# Binding a chaperone's exposed sheet

How does a small protein grip a surface where backbone groups need hydrogen bonds, valines favor cover, and charged side chains favor water or an opposite charge? That is the problem posed by this site on a type III secretion system chaperone from Endozoicomonas acroporae.

The target sequence: MSQLEQINQLMIDVGPLTDVHAIVKKKDESGWTLVYEESVWVDFLYSPELQKLTLIAPIGKPGEERQNYTYQTLLEYNWLFETTEGIRIALTEPGGNLMQLLDLFVADLDLSMLRTVVENFTARARRWQAVMMQGGLTAENDDSQESPYADIAPITDGLFKV

The starting minibinder, of 87 residues: MKTDSYTITLPIKPPIKSVDNVDLELTDNGGGKFTVTFKKKGKTIRFDYDEDKNTLDFPADFEDEDTVEEAIRLLALFIVKKLRKKR

Predicted starting complex, target first:
């Protein structure tokens, strides 16, 4: 069984173990989309050259008033890679959507690992979507326990004080 | 006129039985109008979708199936927001 076929079988098998609504695969591409709701989906893009899957989920965009603060705070958060477990936030284009991304190496990938990663990745994406629906981040919102990263101290409190 | 092929997997949580994969073709006829073609149990089923009206025209001779699985879960939320974009 090829690596692509093994991954395809894992994608099919993970569906019943999650809240996913449907799994969509375009036949001529090495990718899958797990659809939960109209605005909640996760793309998996397979790179055979790098032997990895890249998970991508939309998280929306901030309102114009909060855009600069939101972008800055997300960039600072990306620096804390051990705390984010490799999840990163990126901008698609100026003024465009923000996307949550994670690289997952496929060596030894199994169903239990895929389920856990998908559930955690999707849960974080939903939390960021809620933040963006409220307009984005502000200094007042950084104390919220509903923040996707509420248990993470702001980077300004320790990592670069020297 | 452009035709793309997809497989849509419709998982059903226990205790409900799982649903089989659905292979379908989506043909863009222009002007927000699409033709959906898929096979189920050896039969070829064809219907039209109008994006502007968000309507599906099912053939009247469908046996229910609750759905056609809810119109293949509304064409997997209109194929992930209208033909998944590369990112």
């Amino acid at each position: 069984m090829s690596q692509l076929e093994q991954i395809n079988q894992l994608m099919i098998d993970v569906g019943p173990l999650t809240d996913v609504h449907a799994i969509v695969k375009k036949k001529d591409e090495s990718g899958w989309t797990l659809v939960y709701e109209e605005s909640v989906w996760v793309d998996f893009l397979y790179s055979p050259e790098l032997q990895k899957l890249t998970l991508i989920a939309p998280i929306g965009k901030p309102g114009e008033e909060r855009q600069n603060y939101t972008y800055q705070t997300l960039l600072e958060y990306n620096w804390l890679f051990e705390t984010t477990e490799g999840i990163r936030i990126a901008l698609t284009e100026p003024g465009g959507n923000l996307m949550q991304l994670l690289d997952l190496f496929v060596a030894d990938l199994d169903l239990s690992m895929l389920r856990t990663v998908v559930e955690n990745f999707t849960a974080r994406a939903r939390r960021w979507q809620a933040v963006m629906m409220q307009g984005g981040l502000t200094a007042e919102n950084d104390d919220s326990q509903e923040s996707p990263y509420a248990d993470i101290a702001p980077i300004t409190d320790g990592l670069f004080k020297v | 006129m452009k035709t793309d092929s997809y497989t849509i997997t419709l998982p059903i949580k226990p205790p409900i039985k799982s649903v089989d994969n659905v292979d379908l073709e989506l043909t863009d006829n222009g002007g927000g109008k699409f033709t959906v073609t898929f096979k189920k149990k050896g039969k070829t089923i064809r219907f039209d979708y109008d994006e502007d009206k968000n309507t599906l025209d099912f053939p009247a001779d469908f046996e229910d199936e609750d759905t056609v699985e809810e119109a293949i879960r509304l064409l997997a939320l209109f194929i992930v927001k209208k033909l998944r974009k590369k990112r």

All structures and binding effects here are computed rather than measured, and may be mistaken. Each candidate is compared with the parent sequence, the best design so far. Residues belong to the binder unless assigned to the target.

## The first strand and the sheet face

Is there any binding penalty from Y to I at position 6, L to D at position 77 and R to N at position 87? Yes, a large predicted one, with no reliable pose. In the parent, Y6 lies against target K26, L77 against target H21, V35, E37 and E38, and R87 only grazes the surface. Aspartate beside two glutamates plausibly trades packing for repulsion, though the replacements are not separated.

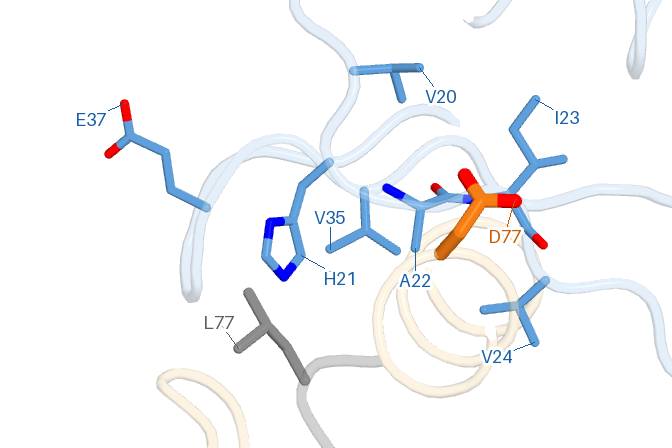
L to D at position 77 on the parent's pose, near target H21, V35 and E37, with the old side chain gray, the new orange and target residues blue. The close-ups each come from a single predicted structure, whose polar contacts are dashed; the text follows the consensus of the predictions, so the two can differ.

Is binding preserved with L to N at position 10, P to K at position 11 and R to V at position 87? No, predicted binding falls sharply, and no convincing complex emerges. P11 normally rests on target G15 and P16, while L10 and R87 make marginal contact. A flexible, charged lysine may suit that small patch less well than a compact ring.

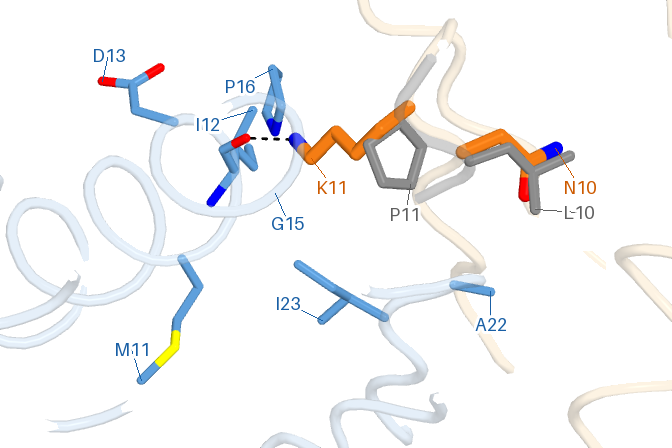
P to K at position 11 and L to N at position 10, near target G15, P16 and A22.

Can anyone tell me whether S to A at position 5, I to F at position 8 and R to M at position 73 improve affinity? Modelled affinity drops steeply, leaving the pose uncertain. The parent's S5 pairs with target K27 through backbone atoms, which alanine retains. Suspicion therefore falls more on I8, which meets target V24, and R73, whose hydrogen bond to the backbone of target H21 a methionine side chain cannot donate.

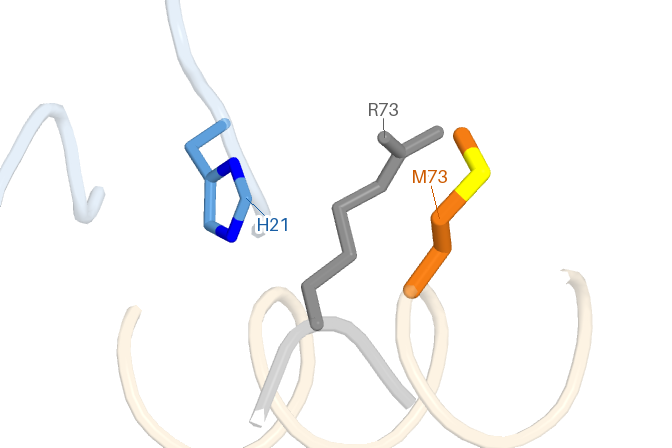
R to M at position 73 on the parent's pose, beside target H21.

Would adopting S to Q at position 5, I to Y at position 8 and R to I at position 87 improve our binder? No, it is a major predicted setback, without a dependable pose. The contact of S5 with target K27 and the faint contacts of R87 may matter, but again a ring replaces I8. Perhaps the space beside target V24 cannot accommodate it.

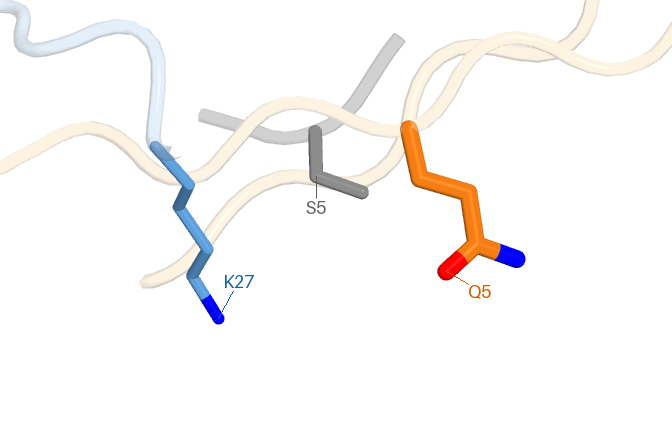
S to Q at position 5 on the parent's pose, beside target K27.

How does a candidate with I to Y at position 8, I to D at position 12 and I to T at position 79 bind? Far more weakly than the parent, by prediction, and it cannot be placed reliably. Binder I12 and I79 only brush target P16 and V24, respectively. Besides possible crowding at position 8, making two nonpolar residues polar could unsettle the binder's fold.

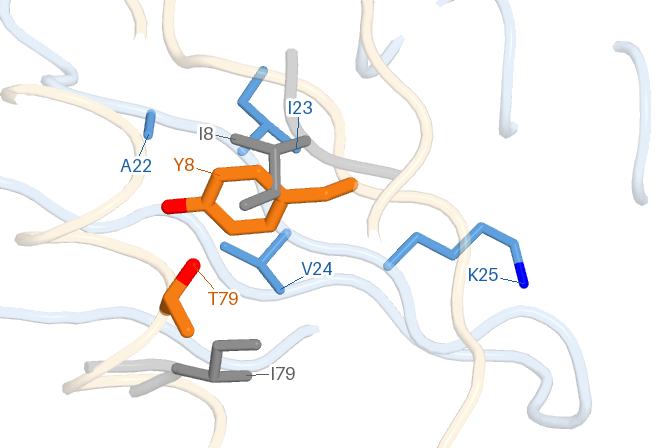
I to Y at position 8 and I to T at position 79 on the parent's pose, near target I23 and V24.

## The loops and the paired strand

Does L to R at position 74 carry a binding penalty? None; it brings a predicted gain, and this candidate becomes the parent sequence. Neither side chain holds a steady target contact, so the effect appears indirect. The binder shifts, bringing L75 onto target A22 and V35 and F78 onto target T33, while losses include the salt bridge from K13 to target D19.

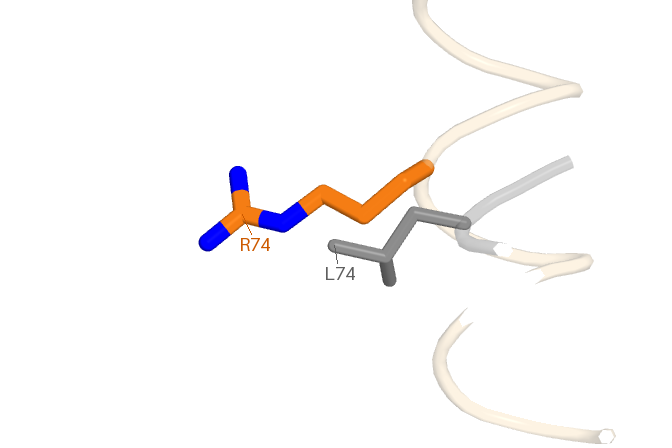
L to R at position 74, with no target residue close enough to draw.

Does binding hold up with P to K at position 11, F to H at position 78 and K to N at position 81? No, it is predicted to weaken. In a shifted pose, K11 bonds to the backbone of target T18, but proline's packing disappears. So do the contacts of F78 with target T33, V35 and W41 and the salt bridge from K81 to target E38. The new bond apparently cannot repay those losses.

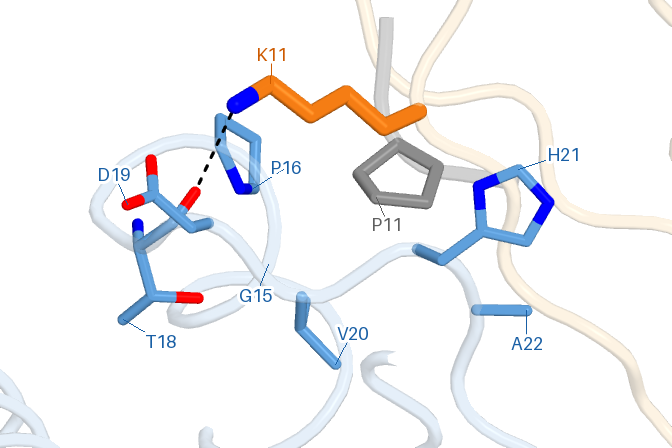
P to K at position 11, near target G15, P16 and T18.

Could you tell me whether D to E at position 4, S to T at position 5 and I to Q at position 12 raise affinity? Yes, computed affinity improves, and all three enter the parent sequence. E4 keeps the salt bridge to target K26, T5 keeps the backbone pairing with target K27, and Q12 skims target P16. Elsewhere, F78 and L83 gain packing while K81 and K82 lose salt bridges. Threonine's preference for strands may help, but its contribution is not isolated.

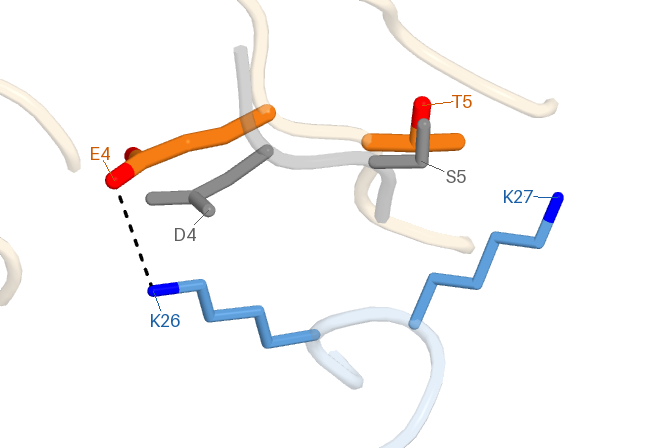
S to T at position 5 and D to E at position 4, beside target K26 and K27.

Would switching P to G at position 11 give us a better binder? No, this is a predicted setback. Glycine gains a backbone hydrogen bond with target H21 but gives up proline's contact with target G15 and P16. Nearby, L10 leaves target A22 and K13 releases target T18. In this setting, the exchange seems to cost more than it returns.

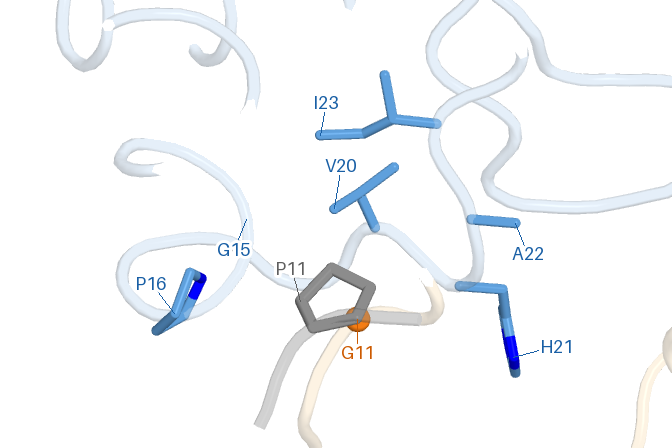
P to G at position 11, near target G15, P16 and H21.

How does binding compare after N to R at position 54? It is modelled as weaker than the parent's. Neither residue steadily touches the target, yet the pose moves: L10 and L75 leave target A22, while V19 and L77 gain contacts. These changes offer no clear explanation.

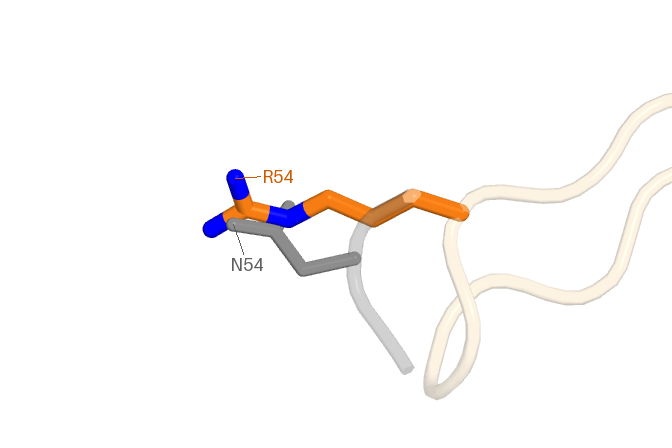
N to R at position 54, with no target residue within drawing range.

## The strand's ends and their neighbors

Is there a cost to E to K at position 4, Q to E at position 12 and N to G at position 21? Yes, a heavy predicted penalty, with no trustworthy pose. Q12 and N21 make only glancing contact with target P16 and I12, respectively, whereas E4 forms a salt bridge with target K26. Reversing that charge could turn attraction into repulsion.

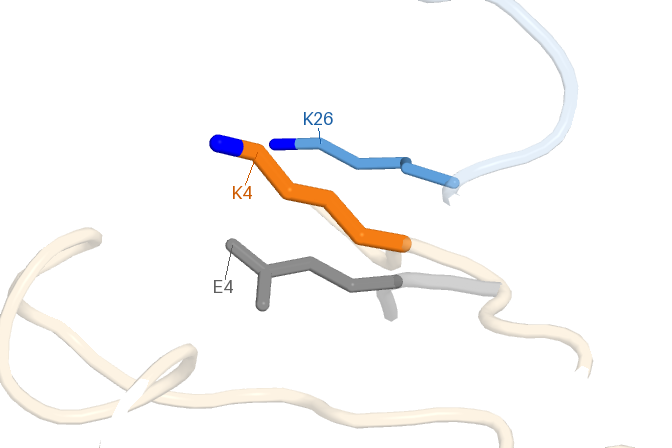
E to K at position 4, beside target K26.

Is binding maintained with T to V at position 5, L to M at position 10 and K to R at position 82? No, it is reduced in the prediction. V5 preserves the pairing with target K27, but M10 loses leucine's hold on target A22, and position 82 loses its slight touch on target E38. As the binder shifts, R73 gains target H21 while L75 and F78 lose packing, which may contribute to the decline.

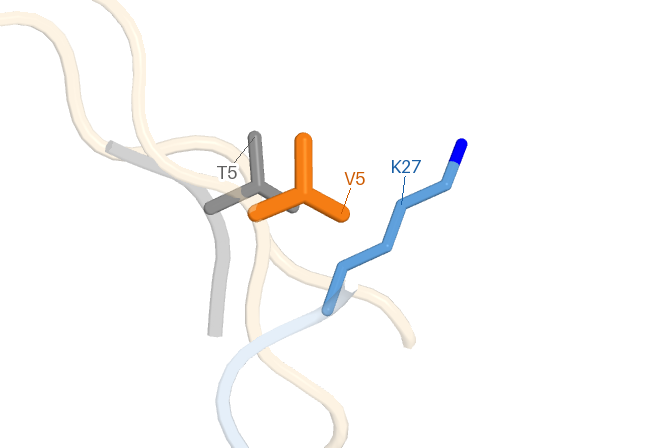
T to V at position 5, beside target K27.

Who can say whether P to L at position 14 improves affinity? Predicted affinity drops. Neither residue has a lasting target contact, and although L83 leaves target T33, K81 and K82 regain salt bridges. The contacts do not settle the matter; proline may usefully restrain this loop.

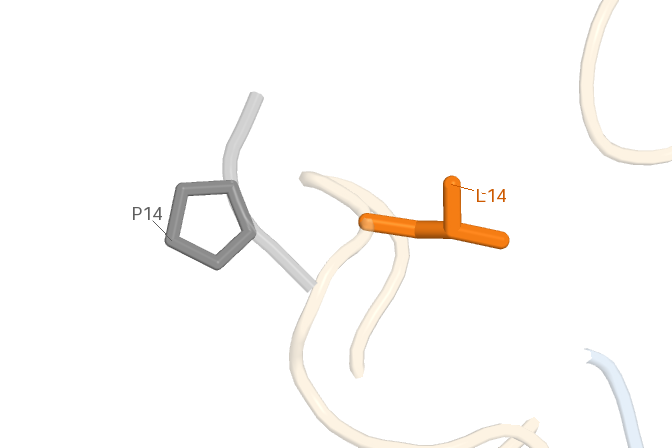
P to L at position 14, with the old binder laid onto the new pose and no target residue near enough to draw.

Would we do better with E to Y at position 4, Y to Q at position 6 and K to H at position 82? No, the expected setback is severe, and the pose is unresolved. K82 contributes little direct contact, but E4 pairs with the charge of target K26, and Y6 covers target V24 and K26. Removing both acid and ring plausibly loosens this end of the strand.

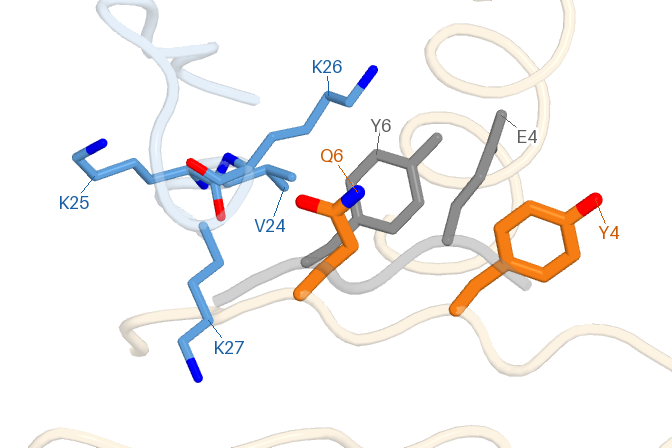
Y to Q at position 6 and E to Y at position 4, near target V24 and K26.

How would you describe binding after E to I at position 4, I to F at position 8 and I to P at position 79? It is predicted to be much weaker, with no credible pose. Isoleucine cannot form the salt bridge to target K26, and phenylalanine adds bulk where I8 lightly meets target I23 and V24. Proline may also distort the backbone where I79 rests on target V24.

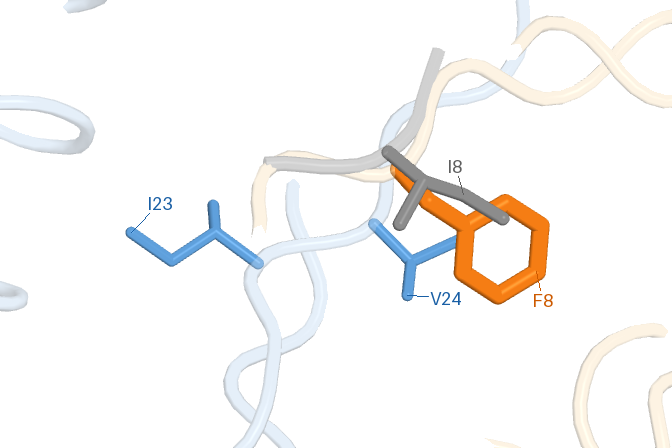
I to F at position 8, beside target I23 and V24.

## Around the target's helix and sheet

Any binding penalty from P to G at position 11, I to M at position 72 and R to K at position 84? None; predicted binding improves, and this becomes the parent sequence. In a shifted pose, G11 exchanges proline's packing for backbone bonds with target V20 and H21, and Q12 engages target P16. Where R84 has no steady contact, K84 bonds to target T33, lies against target W41 and forms a salt bridge with target D43. Position 72 still makes no steady contact. Since glycine alone fares worse, the gain seems to require one or both companions.

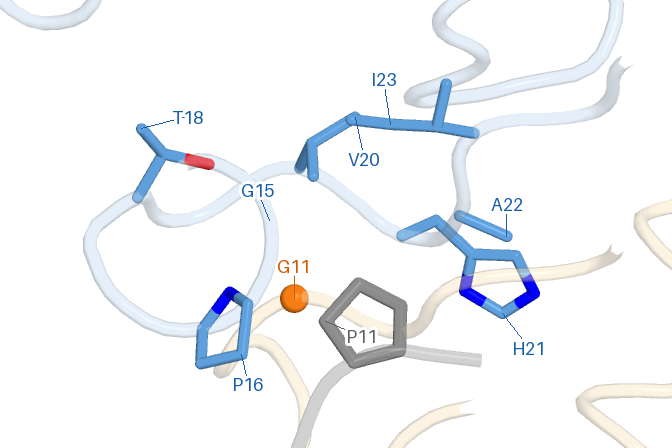
P to G at position 11, near target P16, V20 and H21.

Does binding survive N to D at position 21, N to R at position 54 and E to K at position 70? No, it is greatly reduced in the prediction, and no pose is secure. N21 only grazes target I12, and the others lack steady contacts. R54 is unfavorable alone in an earlier parent, but the contacts do not explain so large a loss.

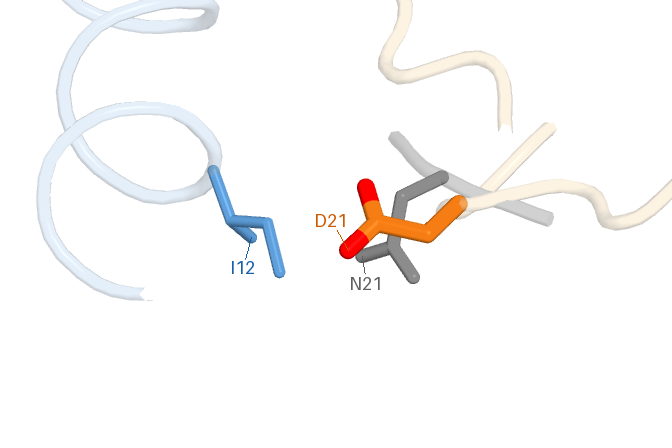
N to D at position 21, beside target I12.

## The whole interface

The best design, predicted to bind far better than the start, carries E4, T5, G11, Q12, M72, R74 and K84.

Its sequence: MKTETYTITLGQKPPIKSVDNVDLELTDNGGGKFTVTFKKKGKTIRFDYDEDKNTLDFPADFEDEDTVEEAMRRLALFIVKKLKKKR

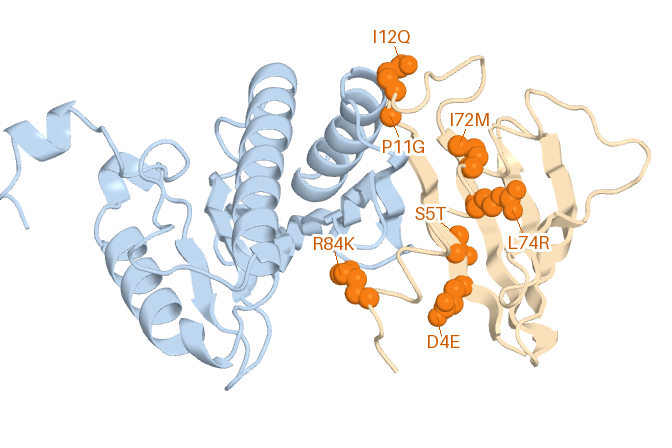
The final complex, with the target pale blue, the binder pale orange and side chains that differ from the start as orange spheres.

What does this target want? The predictions favor a strand whose backbone at positions 5, 7 and 9 pairs with target K27, K25 and I23, with an acid at position 4 and an aromatic ring at position 6 against target K26. Glycine at position 11 and glutamine at position 12 extend that pairing, although glycine is favored over proline only in the company of M72 and K84.

On the sheet face, they favor nonpolar A76, L77 and V80 over target V24 and V35. Basic residues border this patch: R73 meets target H21, while K81 and K84 pair with target E38 and D43. Arginine at position 74 appears to help indirectly.

Leucine at position 14 and arginine at position 54 are each disfavored alone. On the weaker evidence of combined replacements, the predictions also argue against rings at position 8, lysine at position 11, an acid at position 77 and losing the negative charge at position 4.